The binder covers a patch on the cytidyltransferase-like domain-containing protein of Candidatus Marsarchaeota where a helix, a strand and nearby loops meet. The surface mixes phenylalanine, proline, leucine and isoleucine side chains with polar and charged ones.

Target sequence: MKSATGGTFAIIHKGHTKLFYECVKRNTNVTVGVTLFPLVEKYHPVPSFEIRSYNVKKFFITNFNIEPEIFPLKDHYGPVIFEKDYSYLITSEENLPYACEINKIRISKGFSPVTIIVVETVRAFDGRPISTTRILNGEINIDGEPLNHYVGECQW

Starting binder sequence: SEDEKLIKQIDKVMDDFENGDKTIESNAKSLNAMEKLYERAKNSKKVKKRFGEGGLEDKLVEMAAALLKQ

The target's helix supplies Phe49, Glu50, Arg52 and Ser53, its strand Ile70 and Pro72, and its loops Leu36, Phe37, Pro38, Ser48 and Lys74. All structures and binding effects here are computed, not measured. Each variant is made from and compared with the working design, the best so far. At first this is the starting binder, which the calculation cannot place reliably on the target.

N32L + V61K, in binder helices 2 and 4, is predicted to impair binding. One edit replaces an amide with a hydrophobic side chain, and the other adds a positive charge. The binder has no dependable placement before or after, so contacts cannot explain the result.

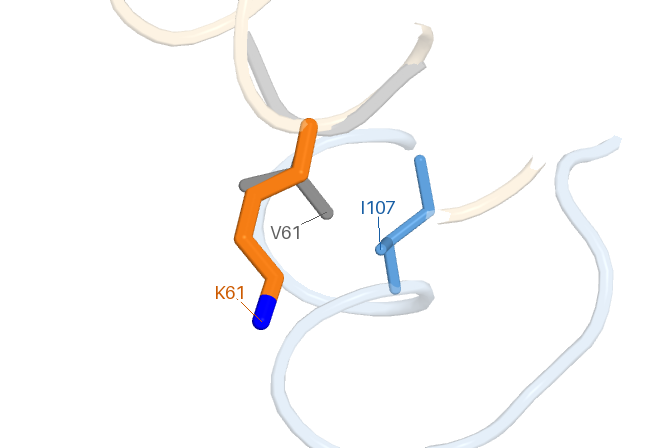
V61K near target Ile107, with the old binder laid onto the new pose; the old side chain is gray, the new one orange and the target blue. Only one of the repeated predictions is pictured each time, with dashes for its possible hydrogen bonds; only those that persist from model to model count as bonds in the text.

L67Y, in helix 4, is predicted to bind much more tightly and joins the working design. The binder now takes a well-defined position, with its Tyr67 against target Glu50. The broad ring may cover the glutamate's carbon chain better than leucine does, while its hydroxyl tolerates the polar surroundings.

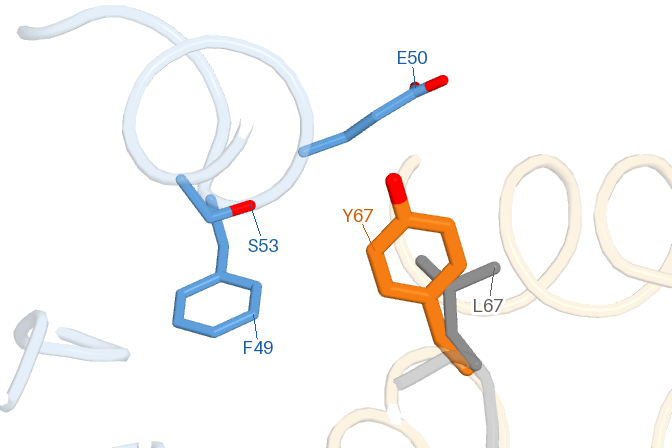
L67Y with target Phe49, Glu50 and Ser53.

I24K, in helix 2, is strongly disfavored by the calculation. Binder Ile24 has no consistent contact with the target, yet with lysine there the whole placement becomes uncertain. The contacts offer no explanation.

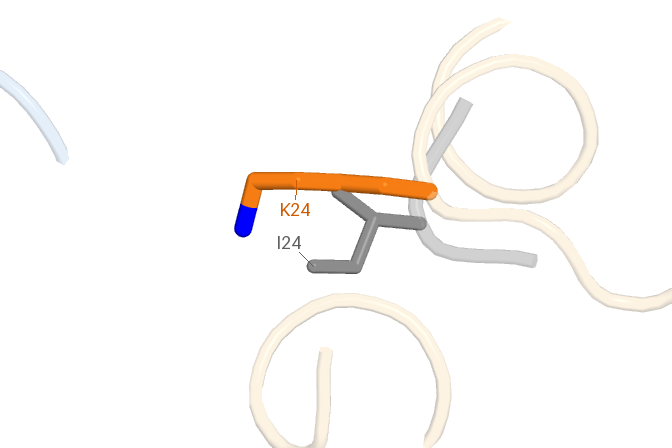
I24K, with no target residue close enough to draw.

N32H + L68I is predicted to bind much more weakly. In the working design, binder Asn32 hydrogen-bonds to target Glu50, and binder Leu68, in helix 4, nestles against target Phe49, Ile70 and Pro72. The variant has no reliable pose. Either the bulkier histidine or the earlier branching of isoleucine could spoil the fit.

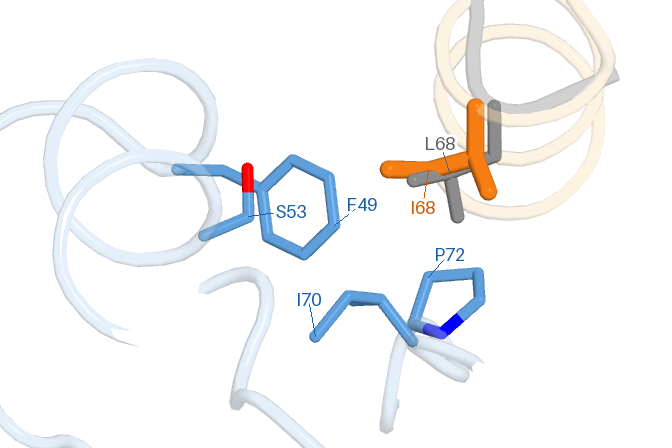
L68I with target Phe49, Ser53, Ile70 and Pro72.

I24K + E39M, both in helix 2, is predicted to improve binding greatly, and both edits are carried forward. Binder Glu39 only grazes target Pro38, whereas Met39 rests against it, plausibly because an uncharged, flexible chain suits the nonpolar proline ring. Binder position 24 still makes no lasting contact. Since I24K alone is disfavored, the gain points to E39M.

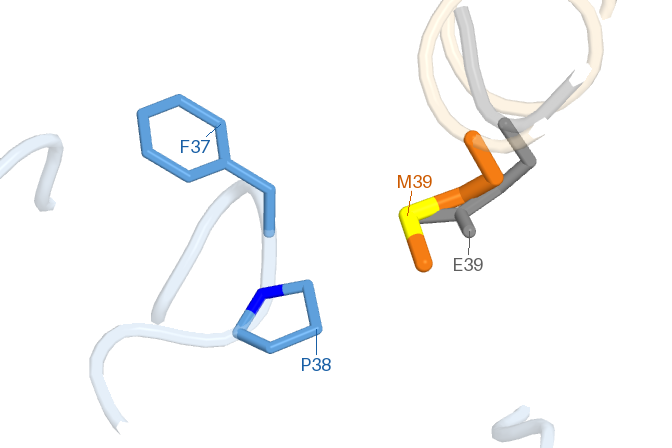
E39M with target Phe37 and Pro38.

The calculation strongly disfavors N32Y + D58Y. Binder Tyr32 lies against target Ser48 and gives up the hydrogen bond to target Glu50. In helix 4, binder Asp58 forms a salt bridge with target Lys74, while Tyr58 finds no steady partner. Binder Ala64 also loses target Leu36. The rings seem poor substitutes for these polar pairings, though their effects cannot be separated.

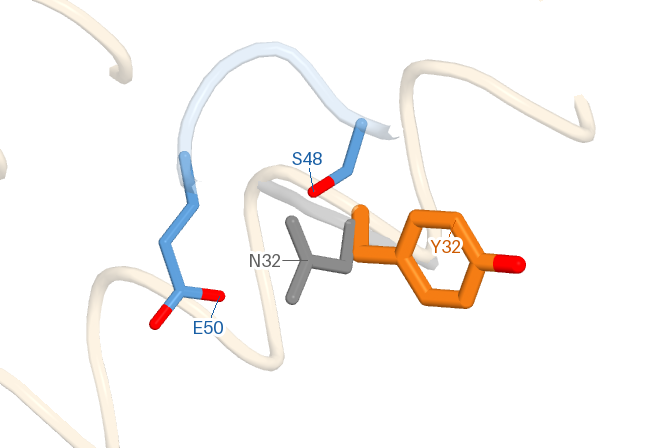
N32Y with target Ser48 and Glu50.

E35L + E57M is predicted to impair binding severely. Binder Glu35, in helix 2, sits against target Ser48 and Phe49 and hydrogen-bonds to the Phe49 backbone. Binder Glu57, in helix 4, leans on target Phe37. The variant cannot be placed with confidence. Leucine cannot make that hydrogen bond, a likely cost, but the methionine may contribute too.

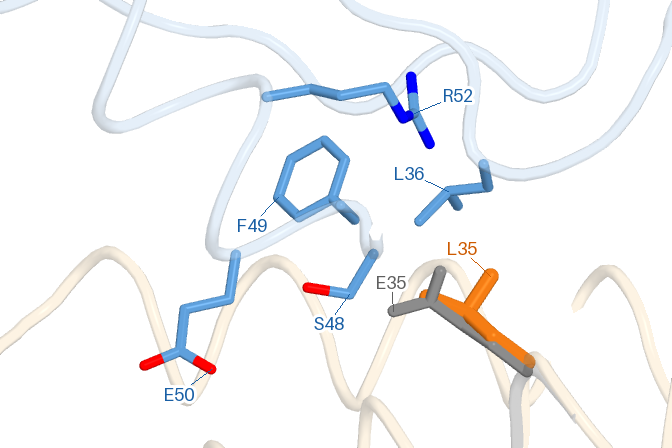
E35L laid onto the earlier design's pose, with target Leu36, Ser48, Phe49, Glu50 and Arg52.

With N32S, the design is predicted to bind far more weakly. Binder Ser32 only brushes target Ser48 and Glu50, and the asparagine's hydrogen bond is gone. Serine is also a donor, but it is probably too short to reach the carboxylate.

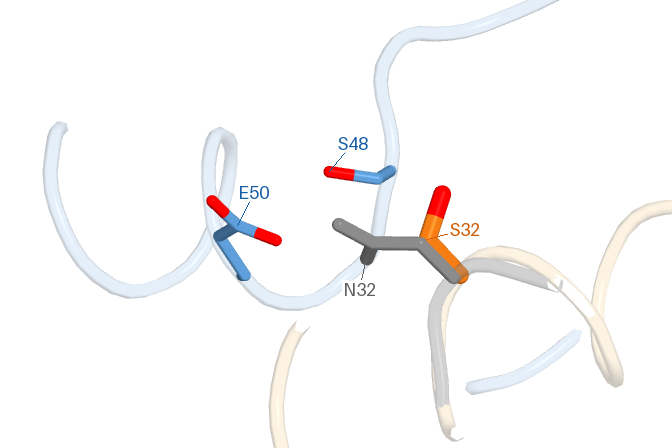
N32S with target Ser48 and Glu50.

E35V + E57D is disfavored by the calculation. Binder Val35 loses the glutamate's hold on target Ser48 and Phe49 and merely skims target Leu36 and Phe37. The shorter binder Asp57 has only glancing contact with target Phe37 and Lys74. Binder Met39 gains target Phe37, but binder Asn32 loses its bond to target Glu50 and binder Ala64 leaves target Leu36, suggesting a shift across the interface.

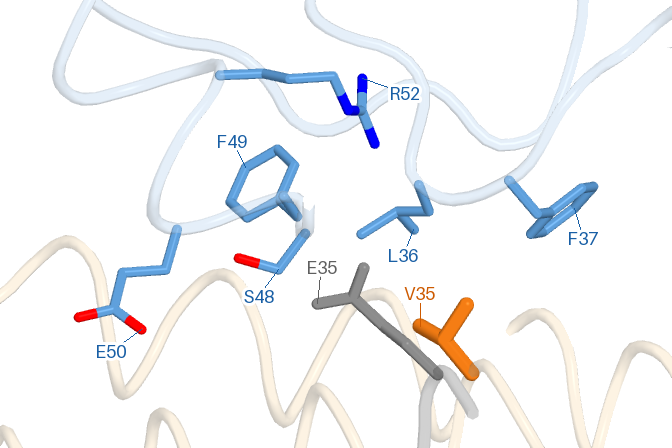
E35V with target Leu36, Phe37, Ser48, Phe49, Glu50 and Arg52.

L68M is predicted to impair binding greatly. Binder Met68 still meets target Phe49 and Ile70 but no longer engages target Pro72. Both side chains are hydrophobic, so the difference probably lies in shape, with leucine's forked tip better spanning the space between the target's helix and strand.

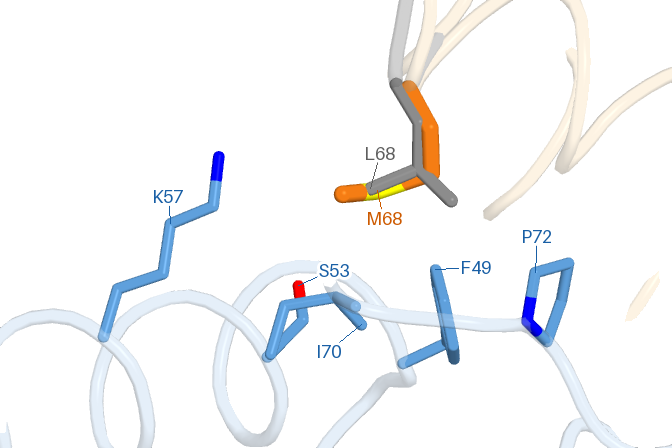
L68M with target Phe49, Ser53, Lys57, Ile70 and Pro72.

N32H + M39L is heavily disfavored by the calculation. Binder Leu39 keeps the contact with target Pro38, and binder His32 hydrogen-bonds to target Glu50, though now through a backbone atom. Binder Glu35 comes away from target Ser48 and sits close to the like charge of target Glu50. That repulsion may contribute, but neither edit can be singled out.

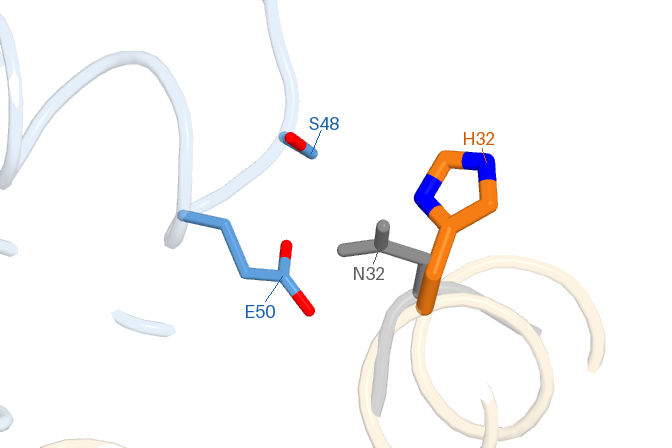
N32H with target Ser48 and Glu50.

The variant A28M + Y67L is predicted to bind much more weakly. Binder Ala28, in helix 2, lies just within reach of target Glu50, the residue that binder Tyr67 covers. After the edits the pose is uncertain. Methionine may crowd this spot just as the ring's support is removed.

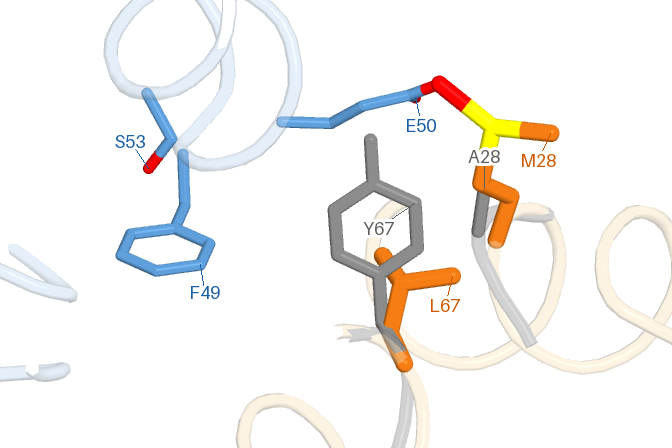
Y67L and A28M with target Phe49, Glu50 and Ser53.

Y67I + L68K is predicted to impair binding sharply. It changes the binder side chains facing target Glu50 and the target's Phe49, Ile70 and Pro72 cluster, and no dependable placement remains. Burying a lysine among those nonpolar residues is probably costly, and losing the tyrosine may add to it.

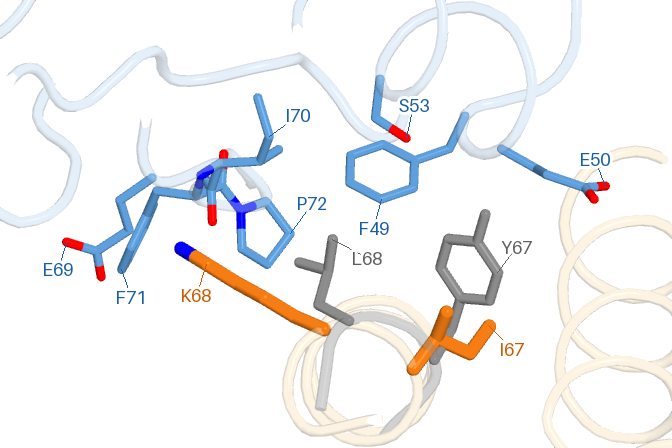
L68K and Y67I laid onto the earlier design's pose, with target residues including Phe49, Glu50, Ile70 and Pro72.

Y67L alone is predicted to bind more weakly. Binder Leu67 still lies against target Glu50, but binder Ala64 loses target Leu36, so the ring may help seat helix 4 as a whole. The penalty is milder than for A28M + Y67L, which suggests that A28M adds harm in that pair.

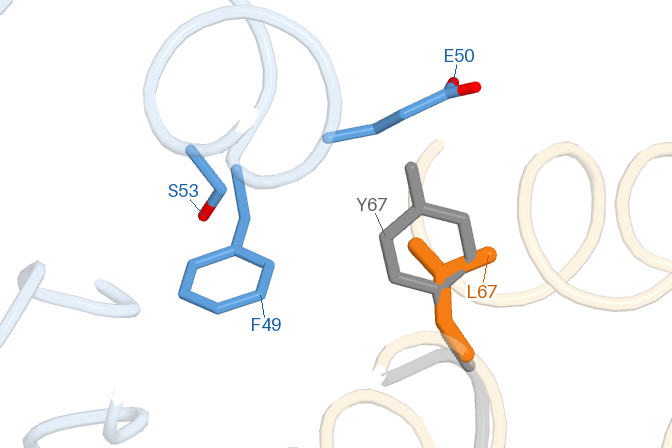
Y67L with target Phe49, Glu50 and Ser53.

The calculation heavily disfavors L31V + E35S. Both edits shorten helix 2 side chains facing target Phe49, which binder Leu31 touches lightly and binder Glu35 holds by its backbone. The variant has no well-defined pose. Lost reach is a plausible cause at either position.

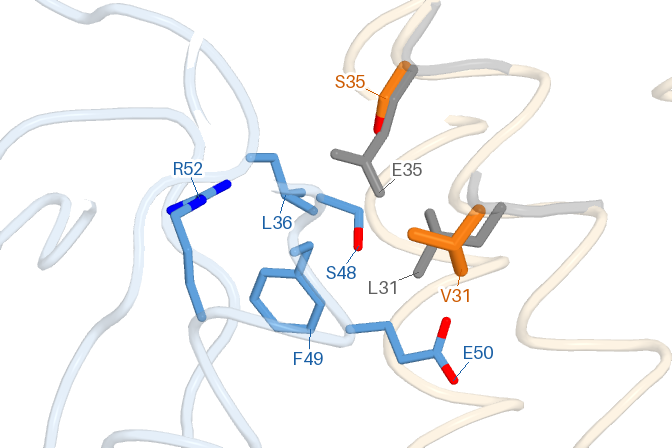
E35S and L31V laid onto the earlier design's pose, with target Leu36, Ser48, Phe49, Glu50 and Arg52.

L31M is predicted to bind far more weakly. The binder's placement becomes unreliable, which the marginal contact of its Leu31 with target Phe49 hardly explains. Leucine may instead help hold the binder's own helices in position.

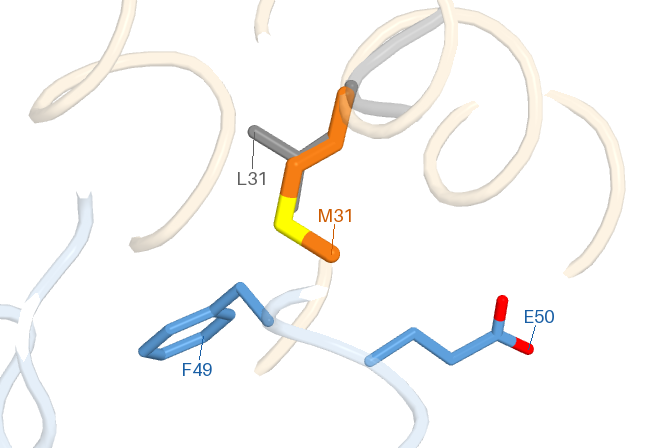
L31M laid onto the earlier design's pose, with target Phe49 and Glu50.

E35H is strongly disfavored by the calculation. Binder His35 only grazes target Leu36 and Phe37, losing the glutamate's fit against target Ser48 and Phe49 along with the backbone hydrogen bond. This single edit supports the inference that the site needs a long acceptor, and a carboxylate is a good partner for an exposed backbone NH at the start of a helix.

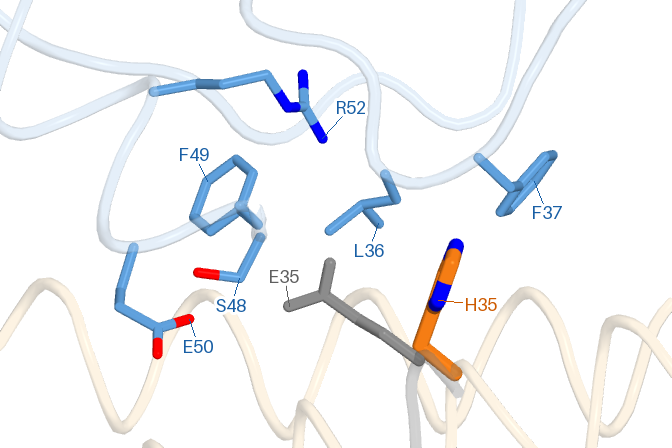
E35H with target Leu36, Phe37, Ser48, Phe49, Glu50 and Arg52.

E57D + Y67H is predicted to impair binding greatly. Binder Asp57 still meets target Phe37 and binder His67 still meets target Glu50, but binder Ala64 loses target Leu36. The smaller side chains may seat helix 4 differently, although the contacts only partly explain so large an effect.

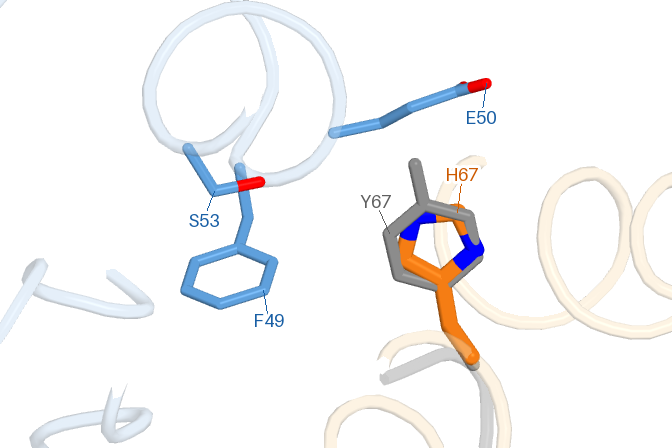
Y67H with target Phe49, Glu50 and Ser53.

The best design overall carries I24K + E39M + L67Y. It has a confidently modelled interface and is predicted to bind much more tightly than the start.

Final binder sequence: SEDEKLIKQIDKVMDDFENGDKTKESNAKSLNAMEKLYMRAKNSKKVKKRFGEGGLEDKLVEMAAAYLKQ

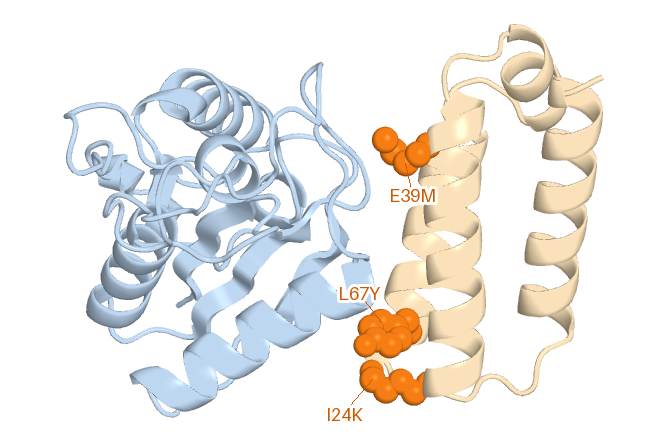
The whole final complex, with the target pale blue, the binder pale orange and the side chains that differ from the start as orange spheres.

The predictions favor a binder whose helices 2 and 4 present closely fitted side chains: a tyrosine at 67 over target Glu50, a methionine rather than a glutamate at 39 against target Pro38, and a leucine at 68 among target Phe49, Ile70 and Pro72. In the final model, binder Tyr38, Glu57 and Leu60 also gather around target Phe37, while binder Val61 and Ala64 cover target Leu36, though no variant isolates their roles.

Among polar contacts, the predictions favor binder Asn32 bonded to target Glu50 and binder Glu35 bonded to the backbone of target Phe49. The salt bridge from binder Asp58 to target Lys74 also looks worth keeping, on the evidence of a paired edit. At the binder's rim, the calculation prefers leucine at 31 and probably a small residue at 28. It argues against shortening or replacing the hydrogen-bonding side chains, bringing a negative charge near target Glu50, putting a charge at binder position 68, and treating leucine and methionine as interchangeable.